Scientist: An arginine sits among acidic residues at this site on ureidoglycolate lyase (DAL3) from Saccharomyces cerevisiae. The binder is an antibody Fv, numbered sequentially along each chain.

The target sequence is: MVTVVAETLTKESFEEYGTIISPDEEISRMQNLEKGANQGTAIKLLQVSQVENKSTSKVPNWNLFRCFPQPHLNRVFTQGSNQAISHSIKVLEKHPCSTQTFVPMGRTSAEVAYLVVVAKEIGNKPDLSTLRAFTCLGNQAVTYGLGTWHAPMIVLGKEEHLDFSVLIYESLDPDRPEKDCVEEHYSDGDVCIII

The starting design is: VH: QVQLVQSGAEVKKPGATVKISCKVSGYTFTDYHMHWVQQAPGKGLEWMGRINPNDGGTQYDPKFQGRVTITADTSTDTAYMELSSLRSEDTAVYYCARDRGYKYGYAFDIWGQGTLVTVSS VL: DIVMTQSPDSLAVSLGERATINCKSSQSVLFEDNNKNYLAWYQQKPGQPPKLLIYWASTKESGVPDRFSGSGSGTDFTLTISSLQAEDVAVYYCQQYMDWTTFGQGTKLEQL

The predicted pose of the binder on its target:
């Protein structure tokens, strides 16, 4: 039995699992807010997230995920609460040949919109001693690193769904599904997140 | 006991169609992929295609694409391979074979006895 | 397409001697994430279907005699029969299943 308390998503806290796109963090750290892009109407930040491809495909897929909160997650969440909801994780998965980027669409920067659950690998399985969970704002995107174990996307909030644009390189070989995704399954209560 | 029993030998004329059956017993038909393999007289093994009986999904070797149709009837636990526009070079023994999936290397552990198809004028 | 090439095309070996059959793939059949070689070996006697001997390049199928072994990785693989018996006279095929599936052309093993 492993239980972890969800923490605030930041660039530093997530760095062992992948990269994130976190606009307010990036802007708050800038010494000079020069609007040098888009003919003076934009600030351009380069290389904020990294994508890798070890698949046989040279062209990535942009997939659309419409994700729905489970009934106990269909409520308002705030960051840093420790008197909230317990959520059981039944599957962790990895993509051995690609990073995977999730970009949420339709929530504000003021909303806690989704939960990311990640672990590092030991012996080709999730290392549950490294299991962490992060509450993510509606304007933050995550890129799972190559081979990073993660839960399927978990939506939080009162809205009926949250859409994601998802970038991943996939072989899409139905006869060799292990080339795109490897899963590890857990019984109820074995892996829990306190939100 | 696990068995794959194929239909009997066939003699066909060029341009005809043959449909070979492969009846499964001793395991759950929908749990495993079924493959078809051609072996011309004195020649090696050539993969033709496979079916997933659970969803009917197929894949075919490009050399046979357009002439081969593989189907599965889950009510009778029987796979079928149909080869159309037969030519004399299609004279061969045809095998069905089960693949046990990832744990056992996707290798073909159980084969049918083979069906000889002779194509002659 | 991954092309599988066996050598030799035929081989004659005395009873009790070692037989070695080689198989080479045009591309690697090793998937590094799981460290498995997507390769199998089959034995076929006249008038019979092929019989699975080895999968994952080196794992013996249940019921296969200990004298059969598989080795190799990546692009180069070997089937070894440590002490030939009369019932081992057959044609042997390697098979890759990394990308689609293809067989080698076969190696005929005969008794000297």
């Amino acid at each position: 039995m492993v239980t972890v308390v969800a923490e605030t998503l930041t660039k530093e806290s997530f760095e062992e699992y992948g990269t994130i796109i976190s606009p307010d963090e990036e802007i708050s750290r800038m010494q000079n807010l020069e609007k040098g892009a888009n003919q003076g109407t934009a600030i351009k930040l380069l290389q904020v997230s990294q994508v890798e491809n070890k698949s046989t495909s040279k062209v990535p897929n942009w997939n659309l995920f419409r994700c729905f909160p489970q009934p106990h997650l269909n409520r308002v969440f705030t960051q840093g609460s420790n008197q909230a909801i317990s959520h059981s994780i039944k599957v962790l998965e990895k993509h051995p040949c690609s990073t995977q980027t999730f970009v949420p669409m339709g929530r504000t920067s003021a909303e806690v919109a989704y939960l990311v659950v990640v672990a590092k690998e030991i012996g080709n399985k999730p290392d549950l001693s490294t299991l962490r969970a992060f509450t993510c704002l509606g304007n933050q995107a995550v890129t799972y690193g190559l081979g990073t174990w993660h839960a399927p996307m978990i939506v939080l909030g009162k809205e009926e769904h949250l859409d994601f644009s998802v970038l991943i390189y996939e072989s899409l070989d139905p006869d060799r599904p292990e080339k795109d995704c490897v899963e590890e399954h857990y019984s109820d209560g074995d892996v829990c997140i306190i939100i | 006991q696990v068995q794959l029993v194929q239909s009997g030998a066939e003699v066909k004329k060029p341009g005809a169609t043959v449909k070979i059956s492969c009846k499964v017993s001793g395991y759950t038909f929908t749990d495993y992929h079924m493959h078809w393999v051609q072996q011309a007289p004195g020649k090696g093994l050539e993969w033709m295609g496979r079916i997933n009986p659970n969803d009917g999904g197929t894949q075919y070797d490009p050399k046979f694409q357009g002439r081969v149709t593989i189907t599965a009837d889950t009510s009778t636990d029987t796979a079928y391979m149909e080869l159309s526009s037969l030519r004399s070079e299609d004279t061969a023994v045809y095998y069905c074979a089960r693949d046990r999936g990832y744990k056992y290397g996707y290798a073909f552990d159980i084969w049918g006895q083979g069906t000889l198809v002779t194509v002659s004028s | 397409d991954i092309v599988m090439t066996q050598s030799p095309d035929s081989l004659a070996v005395s009873l009790g001697e070692r037989a070695t059959i080689n198989c080479k793939s045009s591309q690697s059949v090793l998937f590094e994430d799981n460290n498995k070689n997507y390769l199998a070996w089959y034995q076929q006697k006249p008038g019979q279907p092929p019989k699975l001997l080895i999968y994952w390049a080196s794992t013996k199928e249940s019921g296969v005699p200990d004298r059969f072994s598989g080795s190799g990785s990546g692009t180069d693989f070997t089937l070894t029969i440590s002490s030939l018996q009369a019932e081992d006279v057959a044609v042997y095929y390697c098979q890759q299943y990394m990308d689609w599936t293809t067989f080698g052309q076969g190696t005929k093993l005969e008794q000297l």

How does it meet that arginine?

Colleague: All structures and binding outcomes here are computed, not measured. The arginine, target Arg176, lies against heavy Tyr106 and light Tyr38 and has a backbone hydrogen bond with light Tyr97. Nearby, heavy Tyr102 and Tyr106 rest against target Glu178.

Scientist: Is light Phe31→Leu likely to strengthen binding?

Colleague: No, it is predicted to weaken it. This CDR-L1 ring lies across target Pro96, Cys97, Glu178 and Lys179. The leucine variant has no reliable pose, so I can only infer that a smaller, branched side chain covers that patch less well. The start remains the working design.

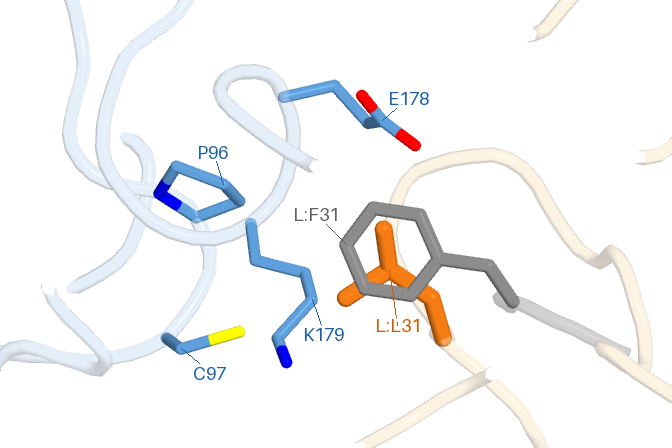
Light Phe31→Leu, with the old side chain gray, the new one orange, and target Pro96, Cys97, Glu178 and Lys179 blue. Dashes in these pictures mark polar contacts in a single prediction; the text follows the consensus of the predictions, so the two can differ.

Scientist: How does heavy Gln59→His with light Trp100→Asp rank against the working design?

Colleague: The working design is predicted to bind far more strongly. Heavy Gln59, in CDR-H2, only grazes target Asp173, Pro174 and Asp175, while light Trp100, in CDR-L3, brushes target Arg176. The variant cannot be placed with confidence. Trading a large ring for a negative charge near an acidic loop may hurt, but either substitution could be responsible.

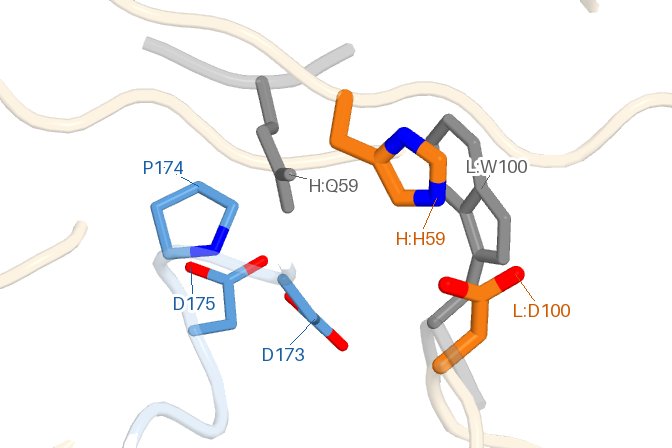
Heavy Gln59→His and light Trp100→Asp, with target Asp173, Pro174 and Asp175.

Scientist: Which way does affinity shift with heavy Arg50→Tyr and light Asp33→Glu?

Colleague: Steeply downward, in the prediction. Heavy Arg50, in CDR-H2, forms a salt bridge with target Asp175. Light Asp33, in CDR-L1, forms one with target Lys94 and touches Pro96. Tyrosine removes a charge and glutamate lengthens a side chain, possibly disturbing both pairings, though the variant's pose is too uncertain to tell.

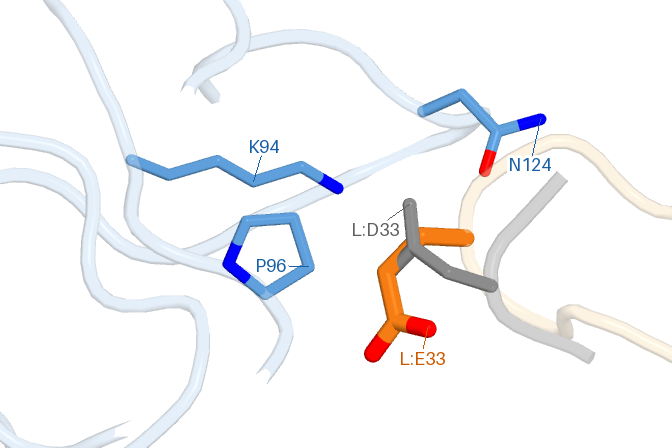
Light Asp33→Glu, with target Lys94, Pro96 and Asn124.

Scientist: Is it true that the variant with heavy His33→Tyr and heavy Gln59→Arg binds more poorly?

Colleague: No, it is predicted to bind more strongly. In CDR-H1, heavy His33 hardly reaches target Asp175, whereas tyrosine rests against it. Heavy Arg59 replaces glutamine's glancing contact with salt bridges to target Asp173 and Asp175. A positive charge plausibly suits these aspartates, but the credit cannot be divided. Both substitutions enter the working design.

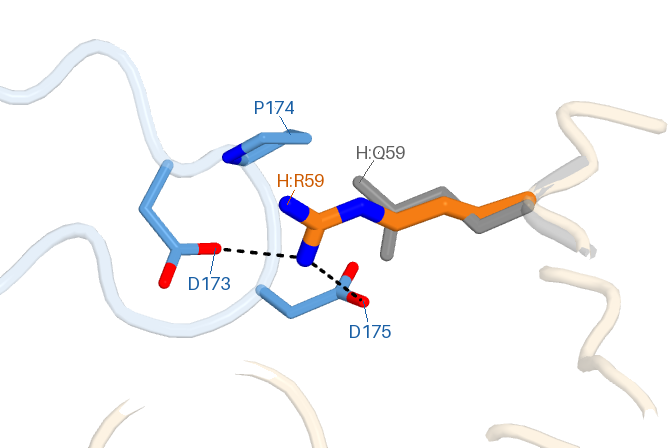
Heavy Gln59→Arg, with target Asp173, Pro174 and Asp175.

Scientist: Is heavy Tyr33→His with light Tyr38→Phe likely to strengthen binding?

Colleague: No, predicted binding is far weaker. In the working design, heavy Tyr33 contacts target Asp175, while light Tyr38, in CDR-L1, lies against target Arg176 and hydrogen-bonds to Glu178. No dependable pose emerges for the variant. Since the start accommodates heavy His33, I suspect the hydroxyl missing from light Phe38, although that change is not isolated.

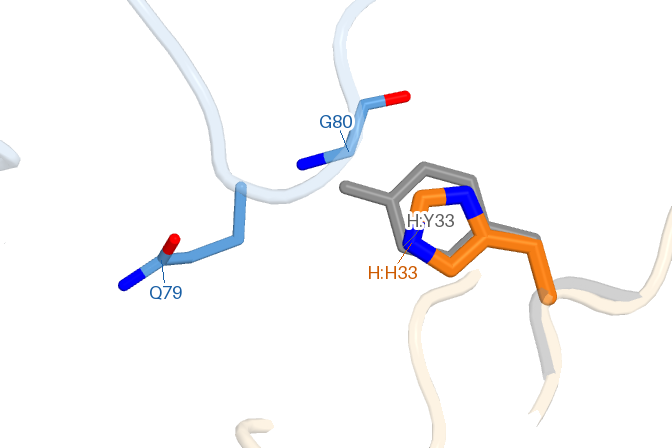
Heavy Tyr33→His, with the previous binder overlaid on the new pose and target Gln79 and Gly80 drawn.

Scientist: Which binds more strongly, light Thr101→Asp or the working design?

Colleague: Neither; they are computed to be about equivalent. This CDR-L3 threonine has no consistent target contact, and aspartate adds a salt bridge to target Arg176. The cost of stripping water from the charges may cancel the benefit. Threonine stays.

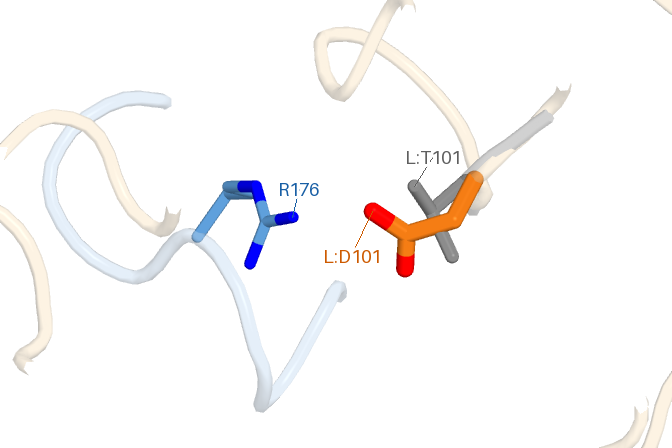
Light Thr101→Asp, with target Arg176.

Scientist: In which direction does heavy Arg59→Lys shift affinity?

Colleague: Downward; modelled affinity drops sharply. Lysine keeps the salt bridge to target Asp173 but loses the one to Asp175. Elsewhere, light Tyr38 loses its packing against target Arg176, while light Met98 gains some against target Lys179. Charge alone seems insufficient: arginine's broad guanidinium group may span the aspartates better than lysine's amine.

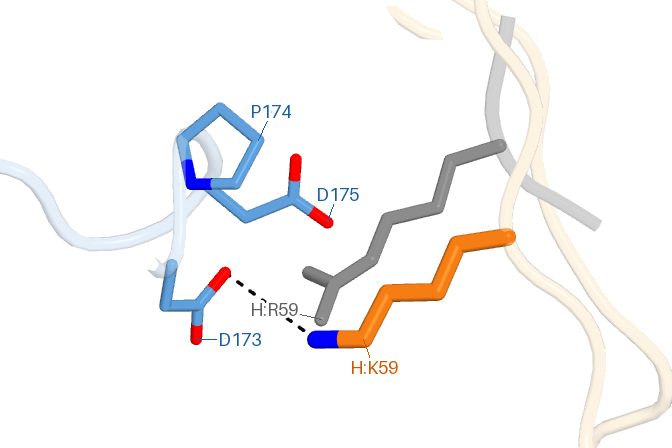
Heavy Arg59→Lys, with target Asp173, Pro174 and Asp175.

Scientist: Would you expect light Thr101→Trp to bind more poorly than the working design?

Colleague: No, it is expected to bind more strongly. Tryptophan reaches target Asp175, where threonine makes no lasting contact. Heavy Arg59 also settles against target Pro174, though close to the similarly charged Arg176, and light Met98 gains a backbone hydrogen bond to target Arg176. Filling space here apparently helps more than aspartate's salt bridge does. Light Trp101 is carried forward.

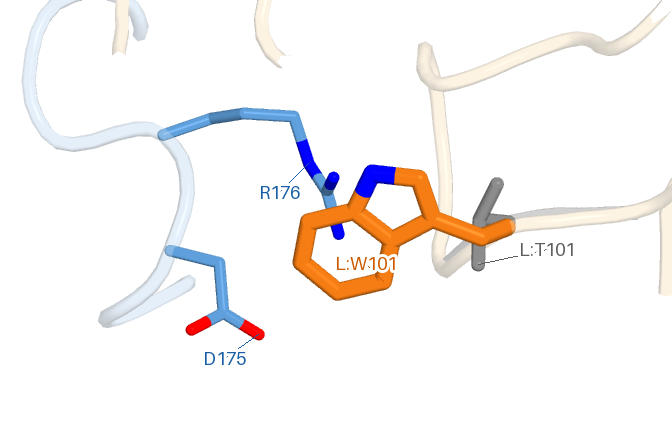
Light Thr101→Trp, with target Asp175 and Arg176.

Scientist: Is light Met98→His likely to strengthen binding?

Colleague: No, it is predicted to be neutral. Histidine keeps this CDR-L3 position's backbone hydrogen bonds to target Arg176 and Lys179 and its packing against Lys179, and adds a hydrogen bond to that lysine. Meanwhile, heavy Tyr33 loses its hydrogen bond and packing with target Asp175, and heavy Arg59 gains packing there. These shifts may offset each other, and methionine stays.

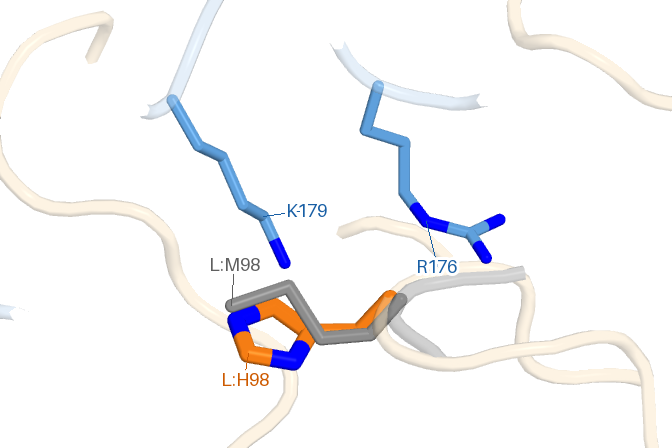
Light Met98→His, with target Arg176 and Lys179.

Scientist: How does light Met98→Tyr rank against the working design?

Colleague: They look equivalent in the prediction. Tyrosine preserves methionine's contacts with target Arg176 and Lys179. Heavy Tyr33 gains a hydrogen bond to the backbone of target Pro174, heavy Tyr106 meets target Asp175, and light Trp101 gains packing against target Arg176 as light Tyr38 loses it. The rearrangement brings no evident advantage, so the working design stands.

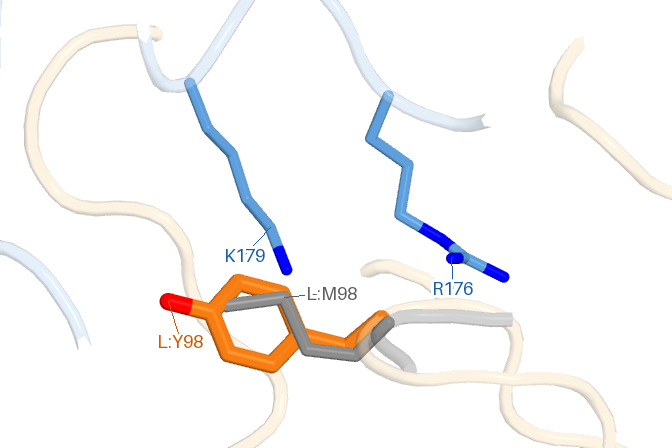
Light Met98→Tyr, with target Arg176 and Lys179.

Scientist: Which way does light Met98→Trp move affinity?

Colleague: Upward; predicted affinity rises. Tryptophan makes the same backbone hydrogen bonds as methionine and also lies against target Lys179, so the contacts do not explain the gain. Perhaps its double ring covers the lysine's hydrocarbon stem better than methionine, histidine or tyrosine can. Light Trp98 joins the working design.

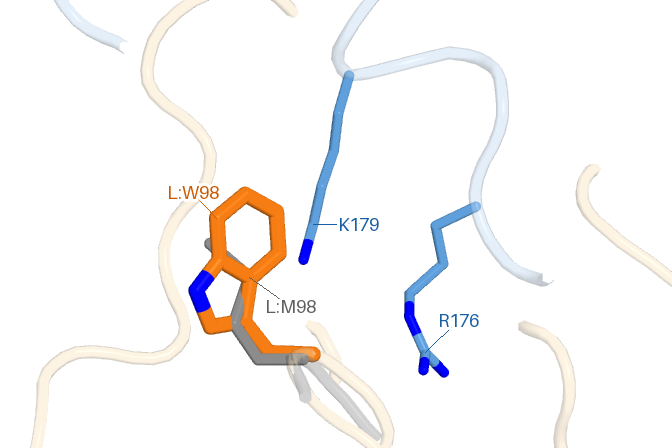
Light Met98→Trp, with target Arg176 and Lys179.

Scientist: Does the variant with light Phe31→Tyr and light Trp100→Phe bind more poorly?

Colleague: No, computed binding is comparable. Light Tyr31 still lies against target Cys97, Glu178 and Lys179, losing Pro96 but hydrogen-bonding to the Glu178 backbone. Light Phe100 retains tryptophan's backbone hydrogen bond to target Arg176, and heavy Tyr33 gains a hydrogen bond to the backbone of target Pro174. These aromatic exchanges seem tolerated together, but neither is kept.

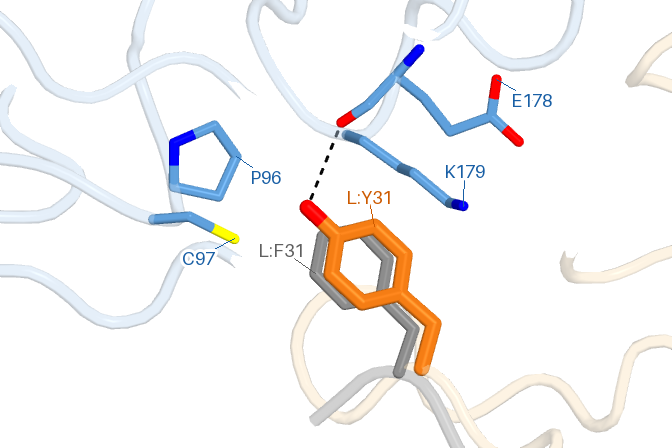
Light Phe31→Tyr, with target Pro96, Cys97, Glu178 and Lys179.

Scientist: Is heavy Arg59→Ala with light Tyr97→Asp likely to strengthen binding?

Colleague: No, it is predicted to weaken it greatly. Alanine gives up the salt bridges to target Asp173 and Asp175 and the contact with Pro174. Light Asp97, in CDR-L3, keeps the backbone hydrogen bond to target Arg176. Light Phe31 loses contact with target Cys97 and Lys179, although light Glu32 gains a salt bridge to target Lys54 and light Trp101 meets target Arg176. The lysine variant suggests that losing arginine is costly, but the new aspartate may contribute.

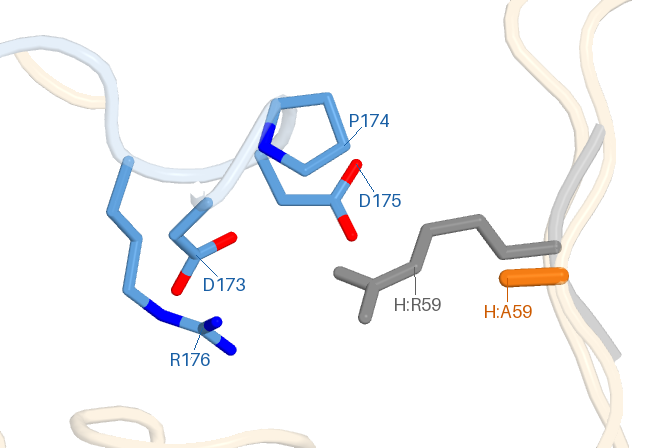
Heavy Arg59→Ala, with target Asp173, Pro174, Asp175 and Arg176.

Scientist: Which binds more strongly, the working design or heavy Arg50→Tyr with light Asp99→Trp?

Colleague: The working design, by a wide predicted margin. Heavy Tyr50 replaces the salt bridge to target Asp175 with a hydrogen bond and packing. In CDR-L3, light Trp99 lies against target Asp173, removing a close approach of negative charges. However, heavy Tyr33 loses its contacts with target Asp175, and heavy Arg59 its salt bridge to target Asp173. Either substitution could be upsetting this network.

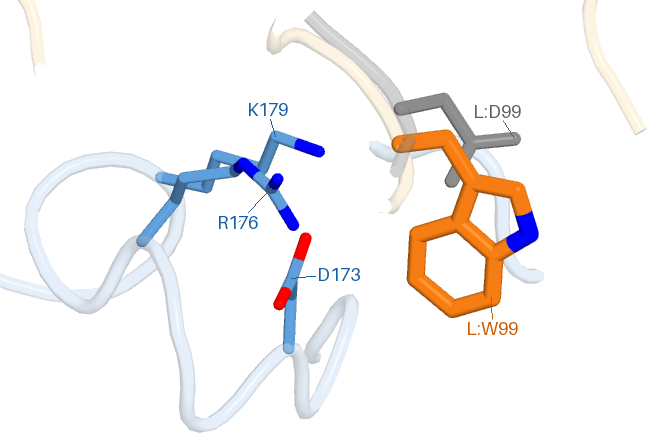
Light Asp99→Trp, with target Asp173, Arg176 and Lys179.

Scientist: Which design ranks highest overall?

Colleague: The one carrying heavy His33→Tyr, heavy Gln59→Arg, light Met98→Trp and light Thr101→Trp. It is predicted to bind far better than the start, with a confidently modelled interface.

Its sequence is: VH: QVQLVQSGAEVKKPGATVKISCKVSGYTFTDYYMHWVQQAPGKGLEWMGRINPNDGGTRYDPKFQGRVTITADTSTDTAYMELSSLRSEDTAVYYCARDRGYKYGYAFDIWGQGTLVTVSS VL: DIVMTQSPDSLAVSLGERATINCKSSQSVLFEDNNKNYLAWYQQKPGQPPKLLIYWASTKESGVPDRFSGSGSGTDFTLTISSLQAEDVAVYYCQQYWDWWTFGQGTKLEQL

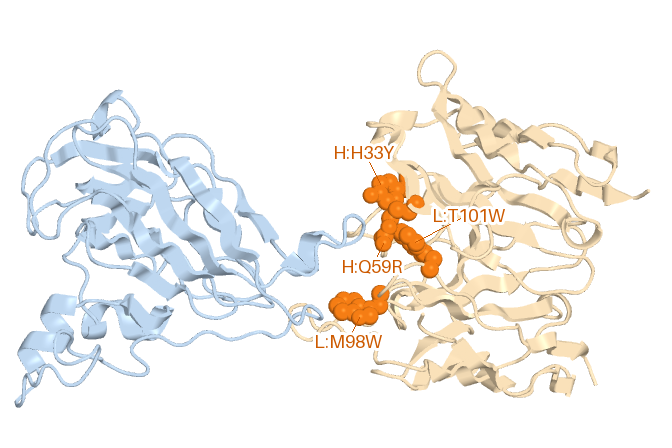
The whole final complex, with the target pale blue, the binder pale orange and side chains that differ from the start as orange spheres.

Scientist: What does this target want from a binder?

Colleague: The predictions favor arginines facing its acidic loop, with heavy Arg59 spanning target Asp173 and Asp175 and heavy Arg50 pairing with Asp175. Around them they favor aromatic rings: light Trp101 and heavy Tyr33 against target Asp175, light Trp98 along target Lys179, and light Phe31 over the patch around target Cys97. Light Tyr38 and heavy Tyr106 hydrogen-bond to target Glu178, light Asp33 pairs with target Lys94, and CDR-L3 holds target Arg176 through backbone hydrogen bonds.

They disfavor lysine at heavy 59 and leucine at light 31. On the less certain evidence of paired substitutions, they also disfavor removing heavy Arg50 or the light Tyr38 hydroxyl, and placing aspartate at light 97 or 100.